Mutations in a minibinder designed against toxin HicA

The target was toxin HicA from an Actinomycetes bacterium.

Target sequence: MKKIEKSLRNLRNNPENAQFAELLAVCVYFFGKPHRHGGSHIVFRTGLLEDPRIVIQARGKSAMGYQVRQLLMLIDKMERDSSHD

Starting binder sequence: MEEEEIAEKYLKKFEKKFEKAKSPEEMQEVVKEMFEAFEKDGIPVEIAIKAYMKVAEVIEKLKQ

Folding the sequences together gives this model.
């Protein structure tokens, strides 16, 4: 089983309590190096015209739930746009 | 200061793993491993983020 599939399952099952480190690692998987940061937040470029950036923030060890949901929506868009390999 | 000392320590620990990571899945694994090490060493998340960002910047230059 691919580790990214396990990570996405974890995020989908409980976005409100997702670990920040897991959200960050998934962002690195999909978007590569971070573009910018400030304090407890990190910015990635997505390569998508409609949603060119995603911001993730830590709240203690936890991610912010809405940012997890935003990421999952972006991933779904990417899969639709590249339905062919 | 503290972020810089932590970044330097973790750069030395993880530099080869980051350099060897050629696929997105390998990068995911190294990032997860690095943050697990931060947690084991008792490093607060805010400091860990700053240290990671400094390490990521150095690794980016090495891969250029």
């Amino acid at each position: 089983m691919k580790k990214i599939e396990k990570s996405l399952r974890n995020l989908r099952n409980n976005p409100e309590n997702a670990q920040f480190a897991e959200l960050l690692a998934v962002c690195v998987y999909f978007f590569g190096k971070p573009h910018r940061h400030g304090g407890s937040h990190i910015v990635f470029r997505t390569g998508l015209l409609e949603d060119p950036r995603i911001v993730i923030q830590a709240r203690g060890k936890s991610a912010m739930g809405y940012q997890v949901r935003q990421l999952l929506m972006l991933i779904d868009k990417m899969e639709r746009d590249s339905s062919h390999d | 200061m503290e972020e810089e000392e932590i970044a330097e320590k973790y750069l030395k620990k993880f530099e080869k793993k980051f350099e060897k990571a050629k696929s997105p899945e390998e990068m995911q694994e190294v990032v997860k491993e690095m943050f697990e090490a931060f947690e084991k060493d008792g490093i607060p998340v805010e400091i860990a983020i700053k240290a990671y960002m400094k390490v990521a910047e150095v690794i980016e230059k090495l891969k250029q």

All structures and binding effects described here are model predictions, not experimental findings.

Step 1. The predicted verdict on F35A was much weaker binding than for the starting binder, which remained the working design. Phe35, in the binder's second helix, had rested against Ala21 and Leu24 on a target helix. With alanine, no reliable pose emerged. A methyl group presumably could not cover this nonpolar patch as the ring had.

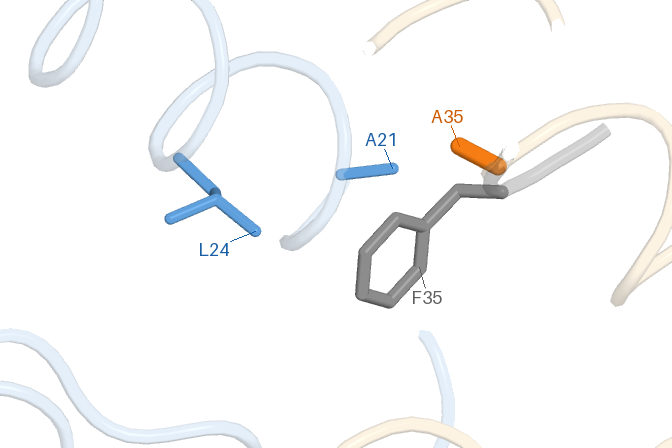
F35A overlaid on the earlier pose near target Ala21 and Leu24, with the old side chain gray, the new one orange and target residues blue. Each close-up shows one of several predicted models, with close polar atoms joined by dashes; the text counts only contacts that most of the models share.

Step 2. P24N seemed to enhance predicted affinity and was carried forward. Binder Pro24, in the second helix, had lain against target Tyr29. Asparagine kept that contact and added a hydrogen bond to the Tyr29 backbone. Its amide, which a proline side chain lacks, may explain the gain.

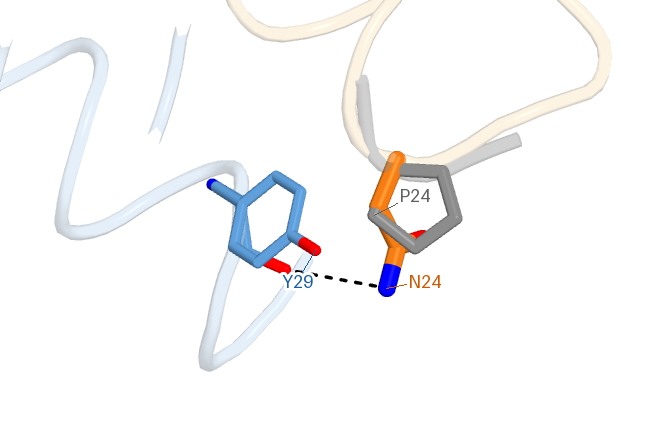
P24N beside target Tyr29.

Step 3. After Q28R, F35I and V45I, the binder was predicted to hold the target far more loosely than the working design did. Binder Gln28 had touched target Lys3, Ile4, Ala25 and Tyr29 and hydrogen-bonded to Ser7. Binder Phe35 had covered target Phe20, Ala21 and Leu24, while Val45, in the third helix, had met target Ala58. The variant could not be placed with confidence. Losing the ring was a plausible cause, given step 1, but the mutations were not separated.

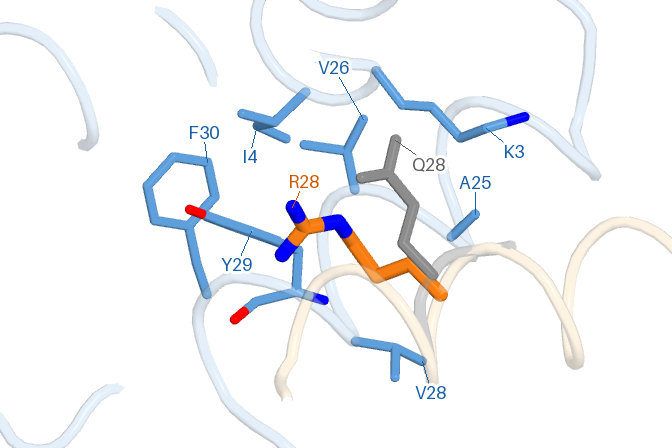
Q28R overlaid on the earlier pose near target Lys3, Ile4, Ala25 and Tyr29.

Step 4. With A56W present, the modelled hold on the target loosened, and the mutation was dropped. Ala56, in the binder's third helix, had made no lasting target contact, whereas tryptophan reached target Val28, Lys33 and Pro34. The added contact brought no benefit, perhaps because the bulky indole disturbed how the helix sat.

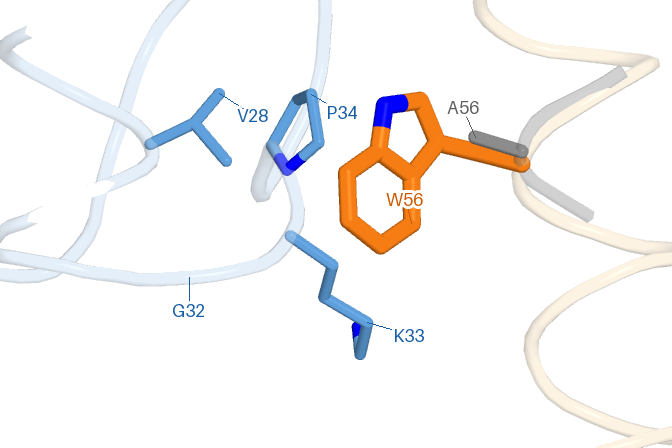
A56W near target Val28, Gly32, Lys33 and Pro34.

Step 5. In short, E25I was expected to bind much worse and was discarded. Glu25, in the binder's second helix, had touched target Lys2, Lys3 and Tyr29 and hydrogen-bonded to the Lys3 backbone. Isoleucine met Lys3, Ile4 and Tyr29 without that bond, and binder Gln28 lost contact with target Ile4. The target's charged N-terminal region probably suited a long polar side chain better than a branched hydrocarbon.

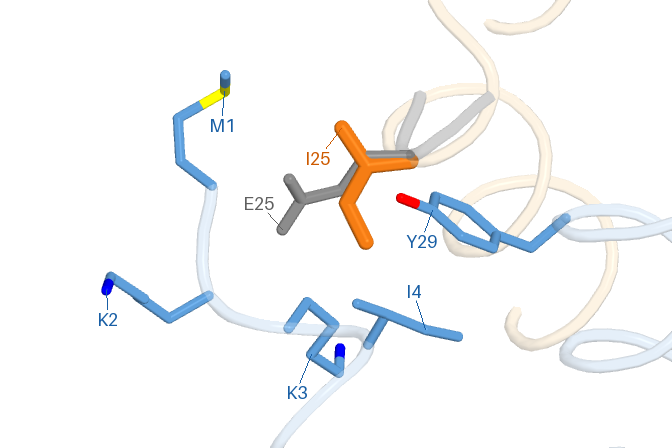
E25I near target Lys2, Lys3, Ile4 and Tyr29.

Step 6. Together, Q28A, K32L and M53F appeared to raise predicted affinity, and all entered the working design. Binder Ala28 gave up glutamine's hydrogen bond to target Ser7 and nestled against Ile4, Val28 and Tyr29. Binder Leu32 traded lysine's salt bridge with target Glu22 for packing against Lys3, Ala21, Glu22 and Ala25. In the third helix, Phe53 kept methionine's contacts with target Pro34 and Arg36 and met His35 and Ile42 in place of His37. The pose shifted, and binder Asn24 and Glu25 lost their hydrogen bonds to the target backbone. Better nonpolar packing may have outweighed the lost polar bonds, although no single mutation could be credited.

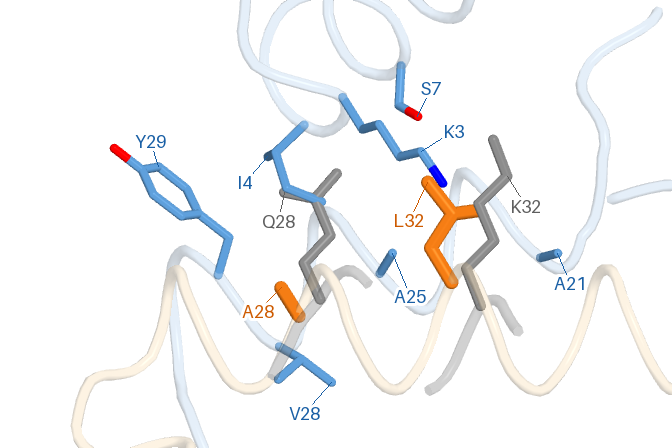
Q28A and K32L near target Lys3, Ile4, Ser7, Ala21, Ala25, Val28 and Tyr29.

Step 7. Following L32Q, E33Q and I49L, the modelled binder gripped less tightly than the working design, which was retained. Binder Gln32 hydrogen-bonded to target Ser7 but lost leucine's contacts with Ala21 and Glu22. Binder Gln33 only grazed target Lys3, where glutamate had made no stable contact. Leu49, in the third helix, met target Phe20 and Ile42 just as isoleucine had. Reduced nonpolar packing at position 32 was a possible, unisolated cause.

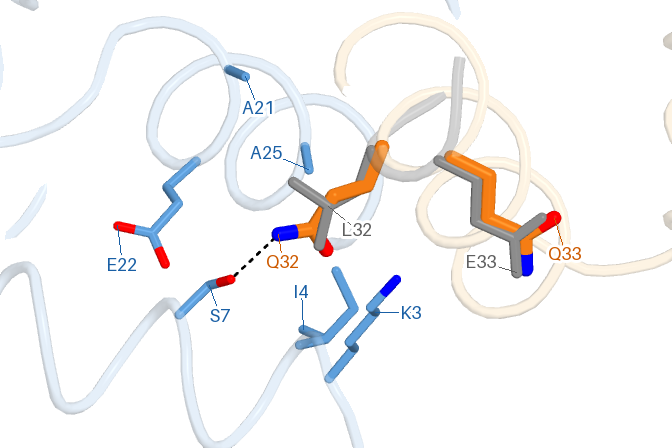
L32Q and E33Q near target Lys3, Ser7, Ala21, Glu22 and Ala25.

Step 8. Provided E2T, E25R and K50Y were present, the predicted hold tightened, and this variant became the working design. Binder Arg25 stayed against target Tyr29 and formed a salt bridge with Glu5, replacing glutamate's bridge with Lys2. Binder position 2, in a loop, remained out of contact, and Tyr50, in the third helix, merely brushed target Arg36, as lysine had. Binder Val31 gained contact with target Ala25, and Leu32 exchanged target Ala21 for Ile4. The new charge pairing may have helped, despite binder Glu29 now lying near the like-charged Glu5, but it was not tested alone.

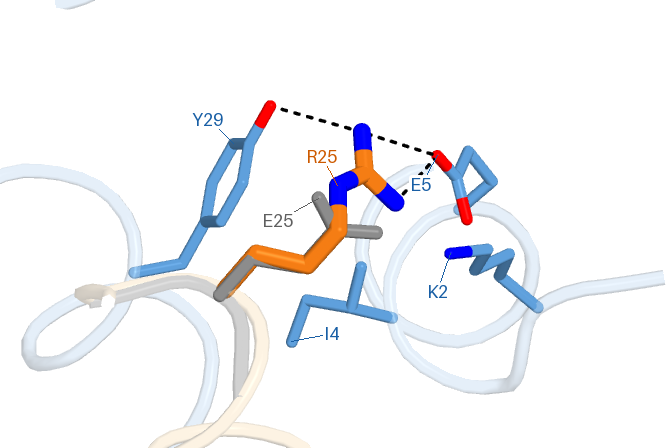
E25R near target Lys2, Ile4, Glu5 and Tyr29.

Step 9. The outlook for V45T, I47M and A56W was weaker predicted binding, and none was kept. Binder Val45 had rested on Ala58 and Gly60 in a target loop; threonine hydrogen-bonded to the Gly60 backbone but left Ala58. Binder position 47 stayed out of contact, and Trp56 only skimmed target Pro34. Binder Ile49 and Tyr52 lost target Ile42 and Leu24, respectively. Tryptophan was a suspect after step 4, although threonine's share was unknown.

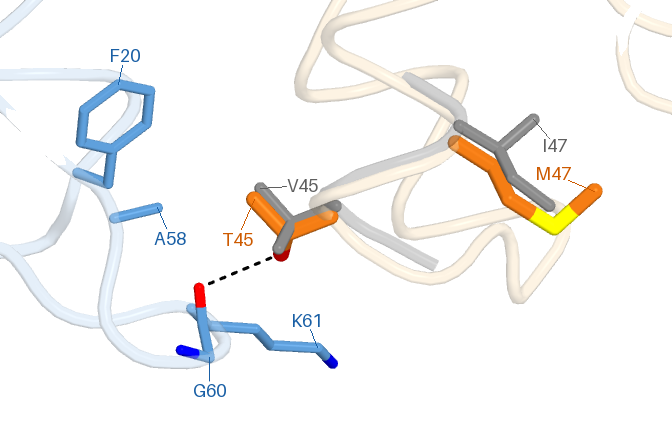
V45T and I47M with target Phe20, Ala58, Gly60 and Lys61.

Step 10. A56W, now applied alone to the updated working design, seemed to diminish predicted affinity sharply and was set aside. Tryptophan leaned on target Lys33, where alanine had made no steady contact. Binder Phe53 lost His35 and Arg36 on the target strand and met His37 instead, while Asn24 regained its hydrogen bond to target Tyr29. The rearrangement suggested that bulk at position 56 unsettled the neighbouring packing.

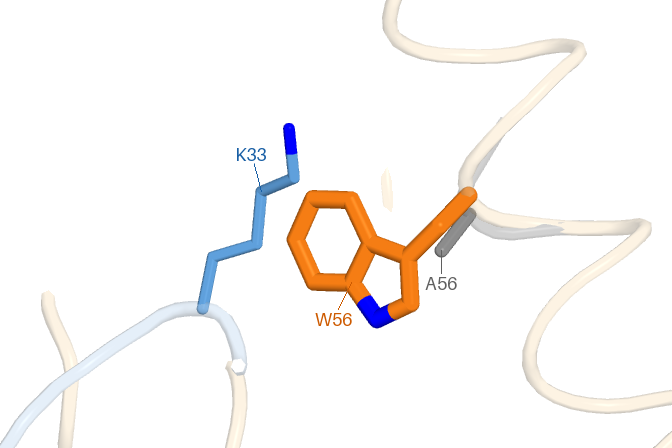
A56W beside target Lys33.

Step 11. After Y50D, the binder was expected to hold on about as tightly as the working design, which kept Tyr50. Aspartate turned a glancing contact with target Arg36 into a salt bridge, but binder Ile49 lost target Ile42 and binder Tyr52 lost target Leu24. These changes may have cancelled, or the bridge may have been worth little, since charged groups must shed water to pair.

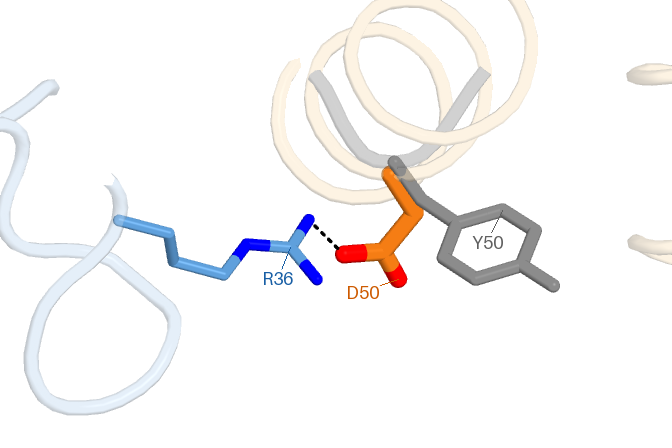
Y50D beside target Arg36.

Step 12. With R25E, Y50D and A56W in place, the computed hold slackened, and the set was rejected. Binder Glu25 paired with target Lys2 again instead of Glu5, Asp50 bridged to target Arg36, and Trp56 lay against target Lys33. Binder Tyr52 lost target Leu24. Because A56W alone had been unfavourable, this step could not establish whether arginine was preferable to glutamate at position 25.

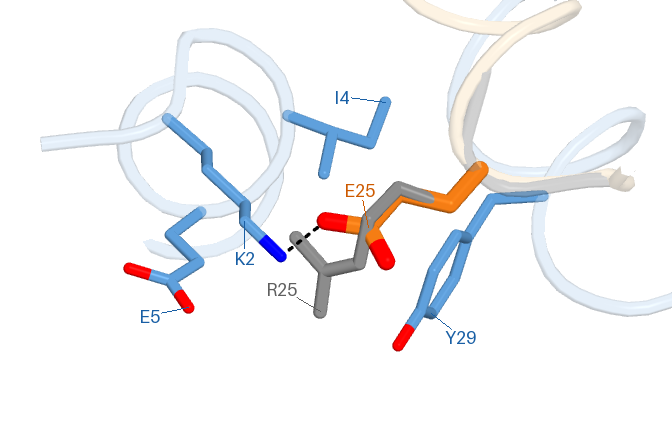
R25E near target Lys2, Ile4, Glu5 and Tyr29.

Step 13. Put briefly, M34L left predicted binding about the same and was not adopted. Neither methionine nor leucine at this position in the binder's second helix made sustained contact with the target, consistent with tolerance of a conservative hydrophobic exchange.

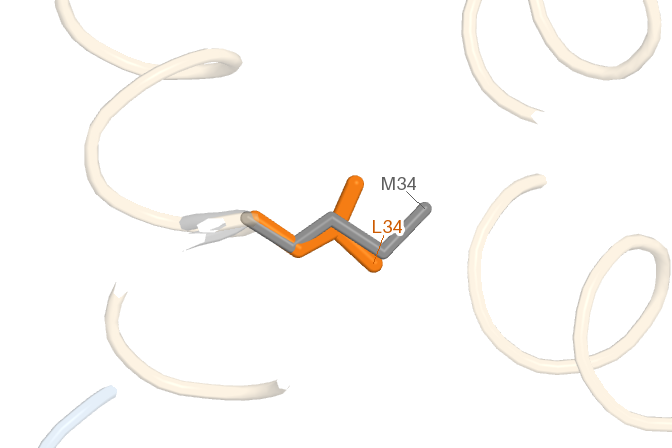
M34L, with no target residue close enough to be drawn.

Step 14. E36K appeared to lower modelled affinity, so glutamate was retained. Glu36, in the binder's second helix, had formed a salt bridge with target Lys3; lysine hydrogen-bonded to target Gln19 instead. Nearby packing was reshuffled, with binder Leu32 losing target Lys3 and gaining Ala21. Reversing the charge probably cost more than the new hydrogen bond returned.

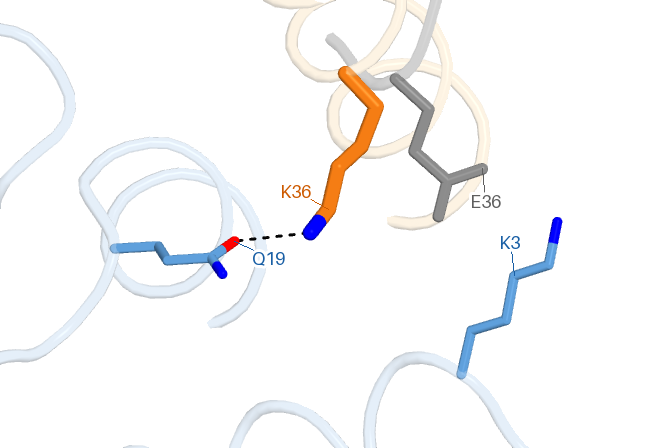
E36K with target Lys3 and Gln19.

Step 15. Once D41A, V45T and A56W were introduced, the binder was predicted to hold far more loosely than the working design, which stood unchanged. Position 41, in the binder's second helix, had no steady target contact in either form. Binder Thr45 hydrogen-bonded to the backbone of target Gly60 but lost valine's packing on Ala58 and Gly60, and Trp56 again met target Lys33. Tryptophan alone had produced a similarly large decline, leaving the other mutations' effects unresolved.

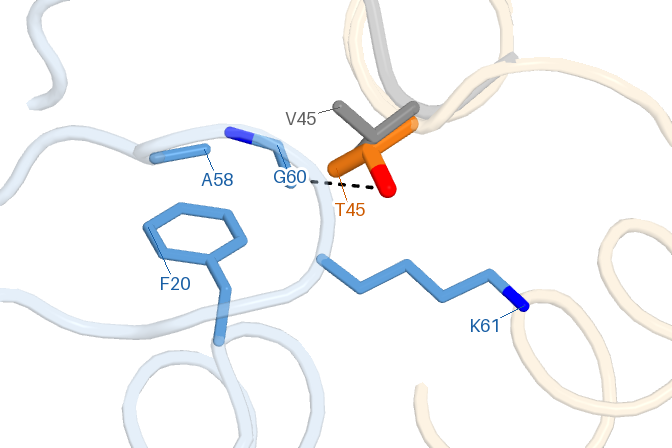
V45T near target Phe20, Ala58, Gly60 and Lys61.

Step 16. When R25F, F35N and F53I were present, the expected hold loosened greatly, and the variant was abandoned. Binder Phe25 touched target Lys2, Ile4 and Tyr29 but could not keep the salt bridge with Glu5. Binder Asn35 retained target Ala21 and hydrogen-bonded to Gln19, but lost Leu24. Binder Ile53 kept target Arg36 while leaving Pro34, His35 and Ile42 for Ser40 and Ala58. Any of these could have contributed; the first two echoed steps 5 and 1.

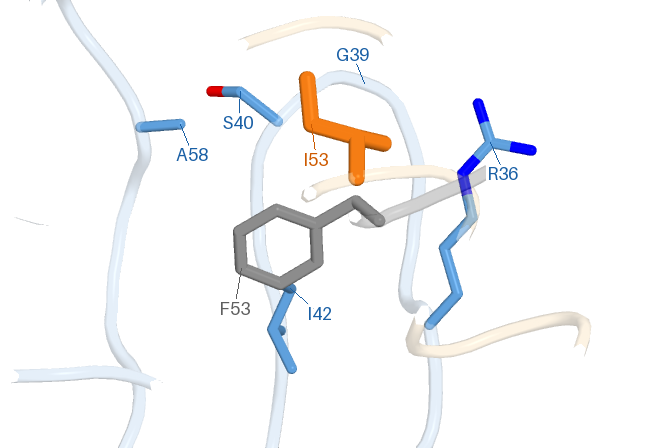
F53I, with the old binder overlaid on the new pose, near target Arg36, Ser40, Ile42 and Ala58.

Step 17. The forecast for E29D, F53L and E60K was poorer binding, so none was carried forward. Binder Asp29 avoided glutamate's close approach to target Glu5 and lightly touched Lys2, Lys3 and Ile4. Binder Leu53 kept target Ile42 and gained His37 but lost Pro34, His35 and Arg36. Lys60, in the binder's third helix, gave up glutamate's salt bridge with target Lys33. The lost ring and charge pair may have outweighed any relief of repulsion, although their effects were not separated.

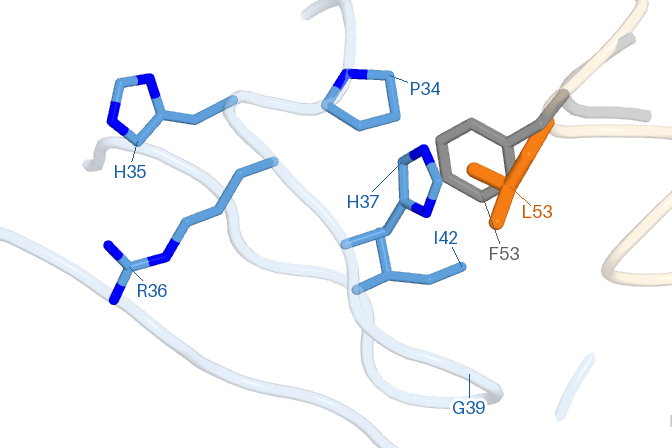
F53L near target Pro34, His35, Arg36, His37 and Ile42.

The best design overall came from step 8 and carried E2T, P24N, E25R, Q28A, K32L, K50Y and M53F. It was predicted to bind far better than the starting binder, with a confidently modelled interface.

Final binder sequence: MTEEEIAEKYLKKFEKKFEKAKSNREMAEVVLEMFEAFEKDGIPVEIAIYAYFKVAEVIEKLKQ

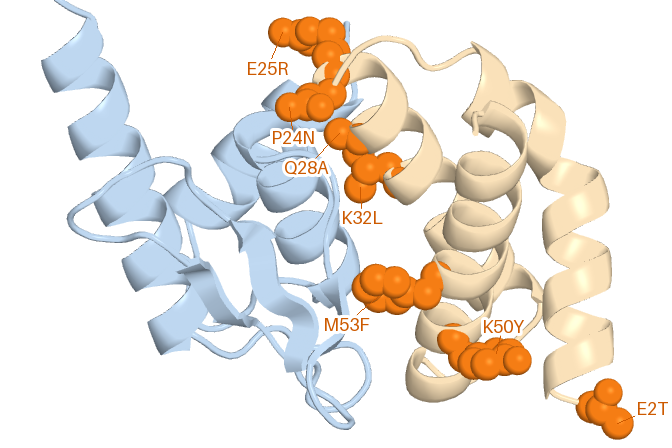
The final complex, with the target pale blue, the binder pale orange and side chains that differ from the start shown as orange spheres.

The predictions favoured a largely nonpolar binder face over the target helix spanning Phe20 to Tyr29. The clearest requirement was the ring of binder Phe35 against target Ala21 and Leu24. A small Ala28, a hydrophobic Leu32 and an aromatic Phe53, the last against target Pro34, His35, Arg36 and Ile42, were favoured as a group. Binder Met27, Val31, Val45, Ile49 and Tyr52 completed the modelled packing but were not tested individually.

Around that face, the predictions favoured asparagine over proline at binder position 24, a long charged side chain at 25, and an acidic residue at 36 opposite target Lys3. Binder Glu39 and Glu60 likewise paired with target Lys61 and Lys33, although their separate value was not established. The changes to avoid were shrinking Phe35, making position 25 hydrophobic, reversing the charge at 36 and placing tryptophan at 56. An added hydrogen bond or salt bridge did not reliably improve predicted binding when existing packing was lost.